# Mutating a minibinder against a LemA family protein

The target is a LemA family protein from Planctomycetia.

Target sequence: MFALPNFGHGDSMEYLCIFLALVGLWLLGTWYYRAQQLKELSLRSTAEFGELKRQLTNRHVIVTHLADSIPGSFDPNFERQKLREVSQTAEDSLSIIDPRRPSADQIREFACRERELLILTRELVNSIKTEDELSRAHLVTSCIEGLDRANAQIGNHTSIYNTSALAYQNTKRTSFLRQRKSKEEFTIFDIED

Starting minibinder: MDEIARMSIEEFRDWLKEEYGFGEDEEGEYLLDLSVRAYRQYKNGFLDEDLFFSFLDFAIERR

In silico complex, binder last:
């Protein structure tokens, strides 16, 4: 049993075959490991972008209500209507983004609309702070505090999403060619200047 | 308060239409859509309860 007929002359071929089999198993194992990594990162990035979308929608709701709560005597009607329109345009551009494939073009279009909204919102909040009557109104104060909390949550969830998206991109880059050609894509989300 | 919080999205929309006439004109449709979006955010935990009910009260008073 322990002493199989060994002709001595074929031992190097047997060791070569075993080596190639082990290399093959190692390659198959690494391929499988990378595929599972990509799947996990894809699911995580999809979920985090979905969460980010909901937080951004929440900000749009708060901004629109803030605009509606301003008295007509303060407002030239133009500014209120423009803020409503810009908020709706930003929400529309956000709503079409598939969390599985937030592409660079879609994120750039949304970022453009969201930056415009944030400029208008900042201008409105600054104007409110210079008006003693408005800055003391409970609904207006509550909206501004809610906006501050929404901004903090969006910043936090942007960081979490971007970390997961970069991990996906890096894992995809170092994977086998078939895995690198996946159509799933997670573009870095950057609204800031 | 608790009764509103237990409604579904469709029940909330129907309640606003029946009780306060939301959706009868262009502003009513706007307020309905805005209130339903706010309610969805509230039900999902993204919008504070106090803030949501303040928004709702404001929208109802404008009808």
């Amino acid at each position: 049993m322990f002493a199989l007929p060994n002709f001595g002359h074929g031992d190097s071929m047997e060791y070569l075959c075993i080596f190639l089999a082990l290399v093959g198993l190692w390659l198959l194992g690494t391929w499988y490991y990378r595929a599972q990594q990509l799947k996990e990162l894809s699911l995580r990035s999809t979920a985090e972008f979905g969460e980010l979308k909901r937080q951004l929608t929440n900000r749009h709701v708060i901004v629109t209500h803030l605009a509606d709560s301003i008295p007509g005597s303060f407002d030239p009607n133009f500014e209120r209507q423009k803020l409503r329109e810009v908020s709706q345009t930003a929400e529309d551009s956000l709503s079409i983004i598939d969390p599985r494939r937030p592409s660079a073009d879609q994120i750039r279009e949304f970022a453009c609309r969201e930056r415009e909204l944030l400029i208008l919102t900042r201008e409105l909040v600054n104007s409110i702070k210079t008006e003693d009557e408005l800055s003391r109104a409970h609904l207006v104060t509550s909206c501004i505090e809610g906006l501050d909390r929404a901004n903090a949550q969006i910043g936090n969830h942007t960081s979490i999403y971007n970390t997961s998206a970069l991990a996906y991109q890096n894992t995809k880059r170092t994977s086998f060619l078939r895995q690198r050609k996946s159509k799933e894509e997670f573009t870095i989300f950057d609204i800031e200047d | 308060m608790d009764e509103i919080a237990r409604m579904s999205i469709e029940e909330f929309r129907d309640w606003l239409k029946e009780e306060y006439g939301f959706g009868e004109d262009e502003e009513g449709e706007y307020l309905l859509d805005l209130s339903v979006r706010a309610y969805r955010q509230y039900k999902n935990g993204f919008l504070d309860e106090d803030l949501f009910f303040s928004f709702l009260d404001f929208a109802i008073e404008r009808r």

Every structure and every effect on binding described here was computed rather than measured.

## Binder helix 3: positions 37 and 30

The first candidate, R37→E, was predicted to be a worse binder than the running best, at this point the starting design. The binder's R37 only grazed target V61, Q88 and E91. Reversing its charge may have caused repulsion from E91, but the variant could not be placed reliably on the target, so its contacts are unknown.

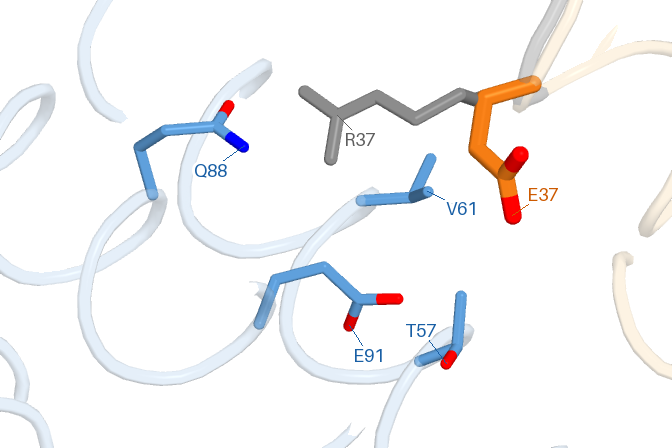
R37→E overlaid on the earlier design's pose, with the old side chain gray, the new one orange, and target T57, V61, Q88 and E91 blue. The close-ups each come from a single predicted structure, whose polar contacts are dashed; the text goes by what most predictions agree on, which may be fewer bonds.

The candidate carrying Y30→W underperformed the running best in modelled binding. The binder's Y30 both hydrogen-bonded to and rested against target D68 and R84. Tryptophan gave no dependable binding geometry. It is aromatic too, but bulkier and without the hydroxyl, which suggests that a ring alone was not enough.

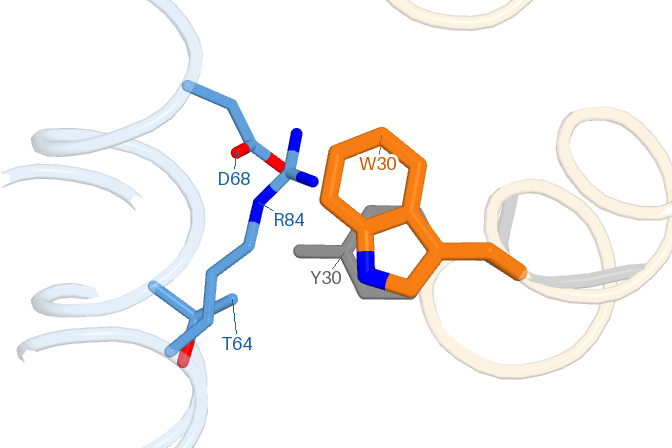
Y30→W overlaid on the earlier pose, with target T64, D68 and R84.

R37→D, placed in the running best, seemed unfavorable to predicted binding. Arginine's light contacts gave way to an uncertain model of the complex. Aspartate is shorter than glutamate but has the same charge, so both may have been poor neighbors for target E91.

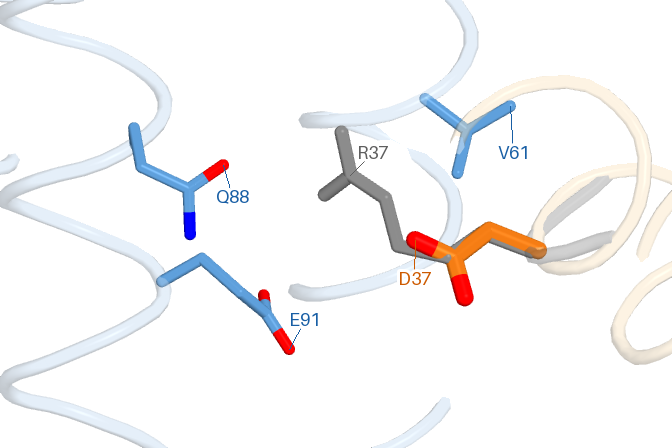
R37→D overlaid on the earlier pose, with target V61, Q88 and E91.

With R37→H, the computed outcome was a binder likely looser than the running best, and no new contacts could be assigned. Histidine is mostly neutral, so repulsion cannot explain all three results at this position. A reading that fits them all is that arginine's reach or positive charge mattered near target Q88 and E91.

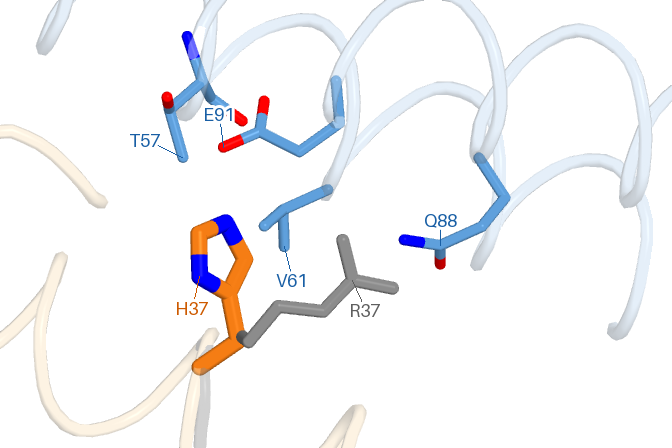
R37→H overlaid on the earlier pose, with target T57, V61, Q88 and E91.

Once Y30→L was made, the binder was expected to grip the target more loosely than the running best. Its placement was unresolved. Leucine offers hydrophobic surface, but its side chain cannot replace tyrosine's hydrogen bonds to target D68 and R84, a plausible cost beside two charged residues.

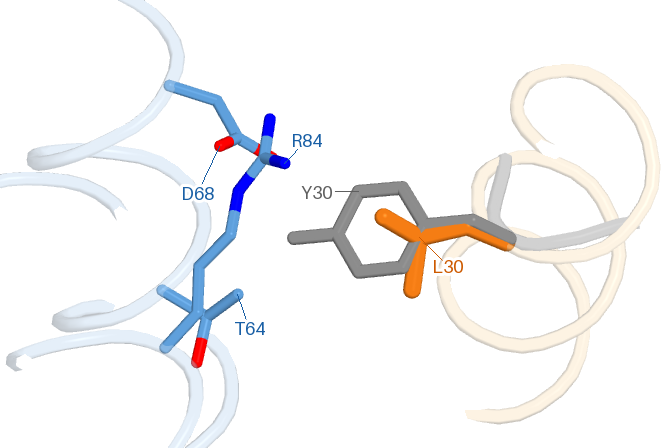
Y30→L overlaid on the earlier pose, with target T64, D68 and R84.

Y30→Q was predicted to reduce affinity relative to the running best, and it yielded no trustworthy interface. Glutamine can donate and accept hydrogen bonds, as tyrosine's hydroxyl does. However, it is shorter and more flexible, and may have lacked the rigid surface that lay against target D68 and R84.

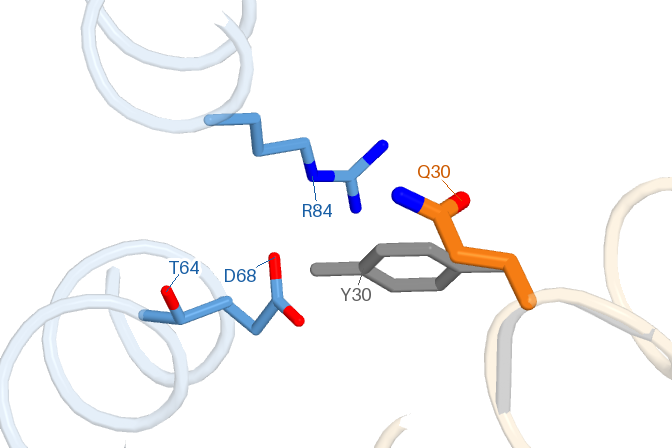
Y30→Q overlaid on the earlier pose, with target T64, D68 and R84.

The Y30→E candidate was also modelled as a worse binder than the running best. Glutamate could in principle pair with target R84, but it could also repel D68, and the model was too uncertain to show either. Together, the replacements suggest that binder position 30 benefited from having both ring and hydroxyl. The starting design remained the running best.

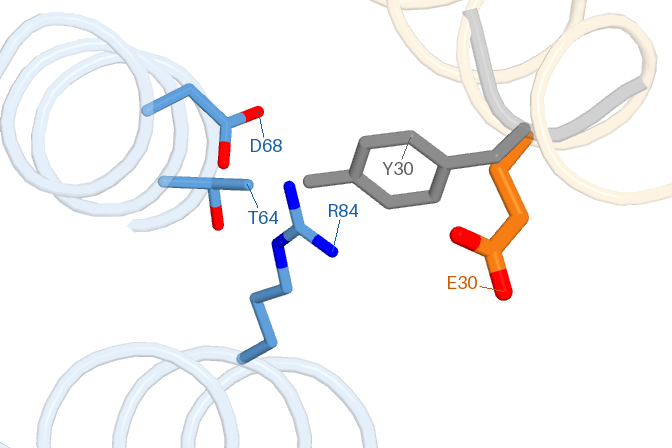
Y30→E overlaid on the earlier pose, with target T64, D68 and R84.

## The surface around target V61, I62 and H65

The binder carrying L47→F fell short of the running best in predicted binding. Its L47, in the loop between helices 3 and 4, sat against target I62. Phenylalanine kept the hydrophobic character but gave no settled arrangement, so perhaps the larger, flat ring fitted less well than branched leucine.

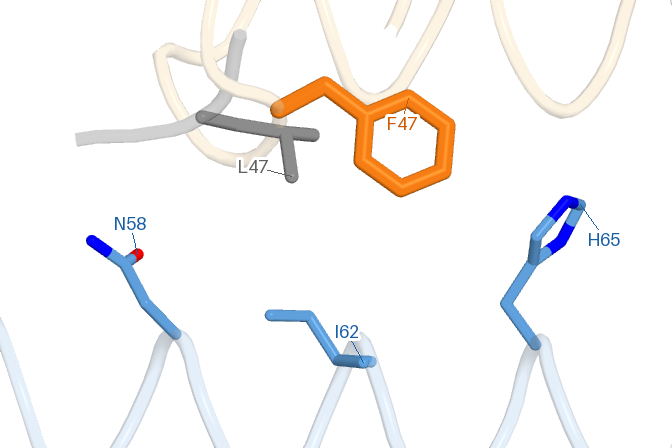
L47→F with target N58, I62 and H65.

F55→H appeared unfavorable to computed binding when introduced into the running best. On binder helix 4, F55 nestled against target I62, H65, L139 and C143. Histidine's contacts could not be established, but a smaller, more polar ring would probably cover this largely hydrophobic patch less well.

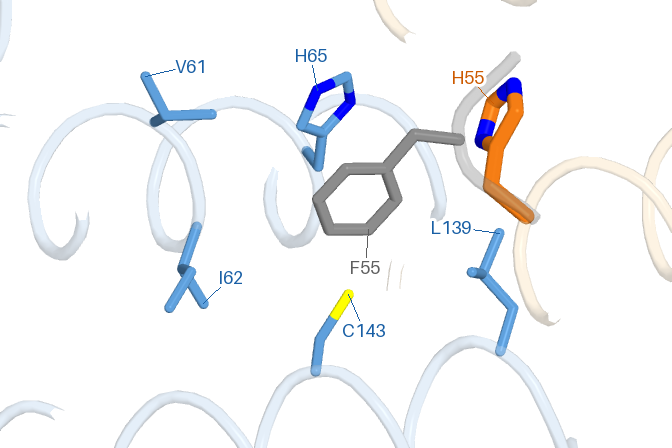
F55→H with target V61, I62, H65, L139 and C143.

For A38→I, the prediction was looser binding than the running best. A38, on binder helix 3, only brushed target V61 and H65. Sparse contact need not mean spare room: the β-branched isoleucine may have crowded the interface, although the modelled complex was too doubtful to confirm this.

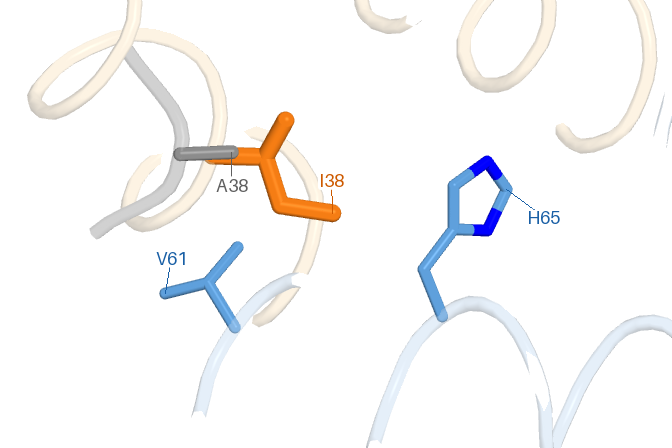
A38→I with target V61 and H65.

Once F55→Y was made, the binder was expected to grip the target far more tightly than the running best. The new ring still lay against target H65 and L139, and it gave up I62 and C143 in exchange for packing and a hydrogen bond with D68. Elsewhere, binder D50 gained hydrogen bonds to target H138 and S142.

Unlike histidine, tyrosine keeps the six-membered ring and adds a polar tip, which plausibly suited this boundary between hydrophobic and charged surface. The D50 bonds suggest that a shift in how helix 4 sat also contributed. F55→Y was carried forward in the new running best.

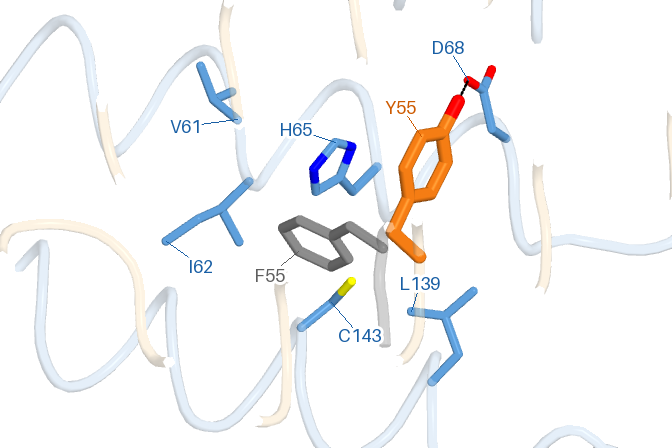
F55→Y with target V61, I62, H65, D68, L139 and C143.

## Binder helix 3: positions 41, 38 and 34

Q41→D was predicted to reduce affinity sharply relative to the running best. The binder's Q41 had leaned on target N58, whereas the aspartate variant could not be positioned with confidence. Shortening the side chain and bringing a charge near hydrophobic target V61 may both have been costly.

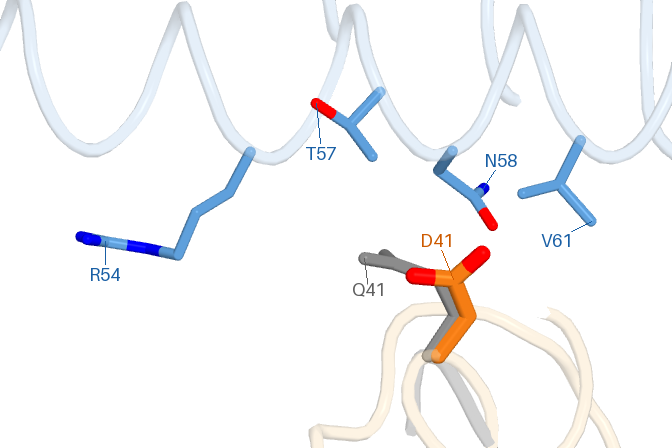
Q41→D overlaid on the earlier pose, with target R54, T57, N58 and V61.

The Q41→L candidate was computed to be a better binder than the running best. Leucine kept the contact with target N58 and extended its packing to T57 and V61. Their methyl groups make good partners for a nonpolar side chain, which could explain why leucine helped where aspartate hurt. Q41→L joined F55→Y in the running best.

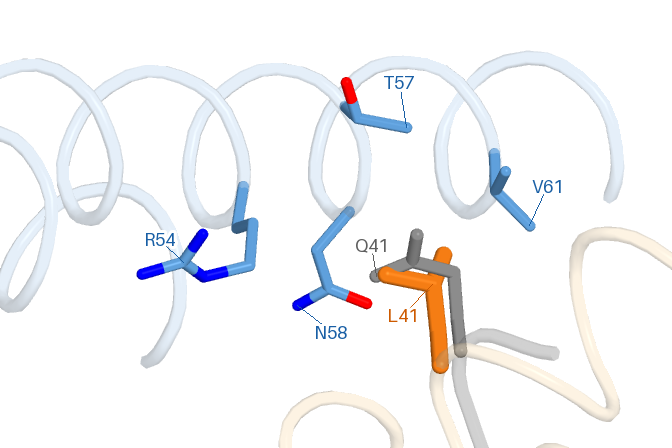
Q41→L with target R54, T57, N58 and V61.

The candidate carrying A38→K greatly underperformed the running best in modelled binding. Alanine had lain just within reach of target V61 and H65, and lysine produced no credible placement. Burying a charge may have hurt, but since uncharged isoleucine also lost ground, limited space is the simpler shared explanation.

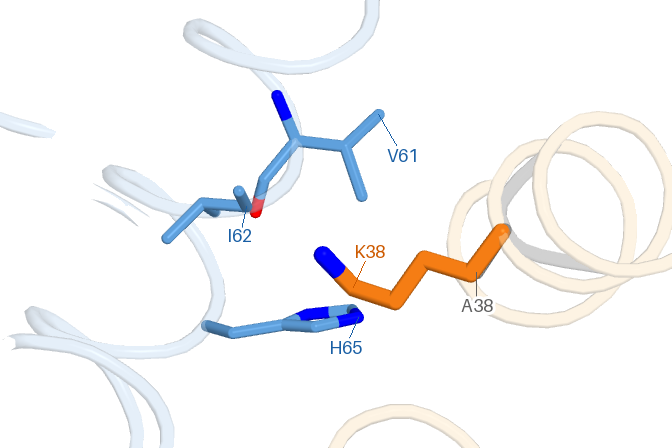
A38→K overlaid on the earlier pose, with target V61, I62 and H65.

L34→F, placed in the running best, seemed strongly unfavorable to predicted binding. The binder's L34 fitted against target T64 and H65, while phenylalanine's contacts remained undetermined. As at binder position 47, a rigid ring may have been the wrong shape for a site that accommodated leucine.

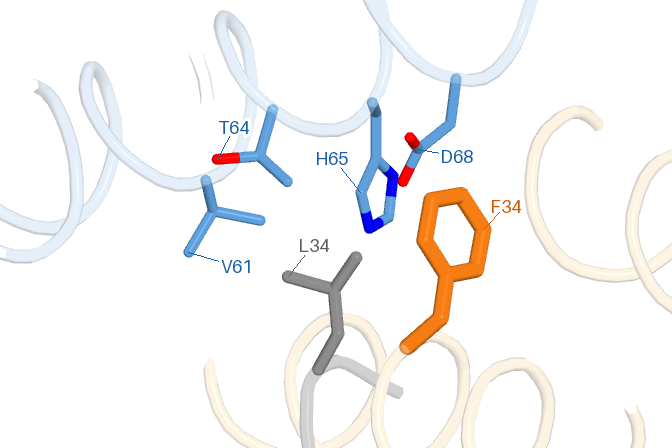
L34→F with target V61, T64, H65 and D68.

## The whole interface

The overall best design was Q41→L + F55→Y. It was predicted to bind far better than the starting design, with a confidently modelled interface.

Final sequence: MDEIARMSIEEFRDWLKEEYGFGEDEEGEYLLDLSVRAYRLYKNGFLDEDLFFSYLDFAIERR

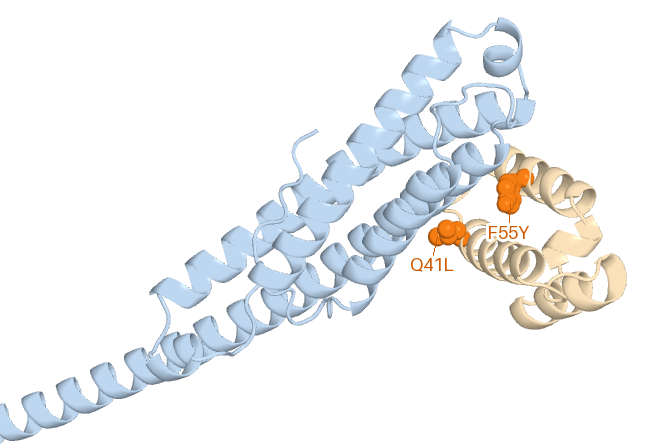
The final complex, with the target pale blue, the binder pale orange, and the side chains changed by Q41→L + F55→Y as orange spheres.

Against this target, the predictions favor closely fitted nonpolar side chains along the helical stretch from E51 to H65. Binder L34 met target T64 and H65, L41 covered T57, N58 and V61, and L47 and L51 shared I62, with L51 also reaching S142 and C143. Binder F46 lay across target E51, R54, Q55 and N58 and made a backbone hydrogen bond to N58. Near target D68, the predictions favor tyrosine at both binder positions 30 and 55, where it combined packing with hydrogen bonding.

Polar contacts surrounded this core in the final model. Binder R37 hydrogen-bonded to target Q88, binder E27 and D48 formed salt bridges with target R84 and R149 respectively, and binder D50 and S54 hydrogen-bonded to target H138. Of these polar positions only 37 was mutated, so the importance of the others, like that of F46 and L51, rests on modelled contacts alone.

Overall, the predictions favor a binder with tyrosines at 30 and 55, leucines at 34, 41 and 47, arginine at 37 and a small alanine at 38. They argue against acids at 37 or 41, histidine at 37 or 55, extra bulk at 38, and phenylalanine at 34 or 47.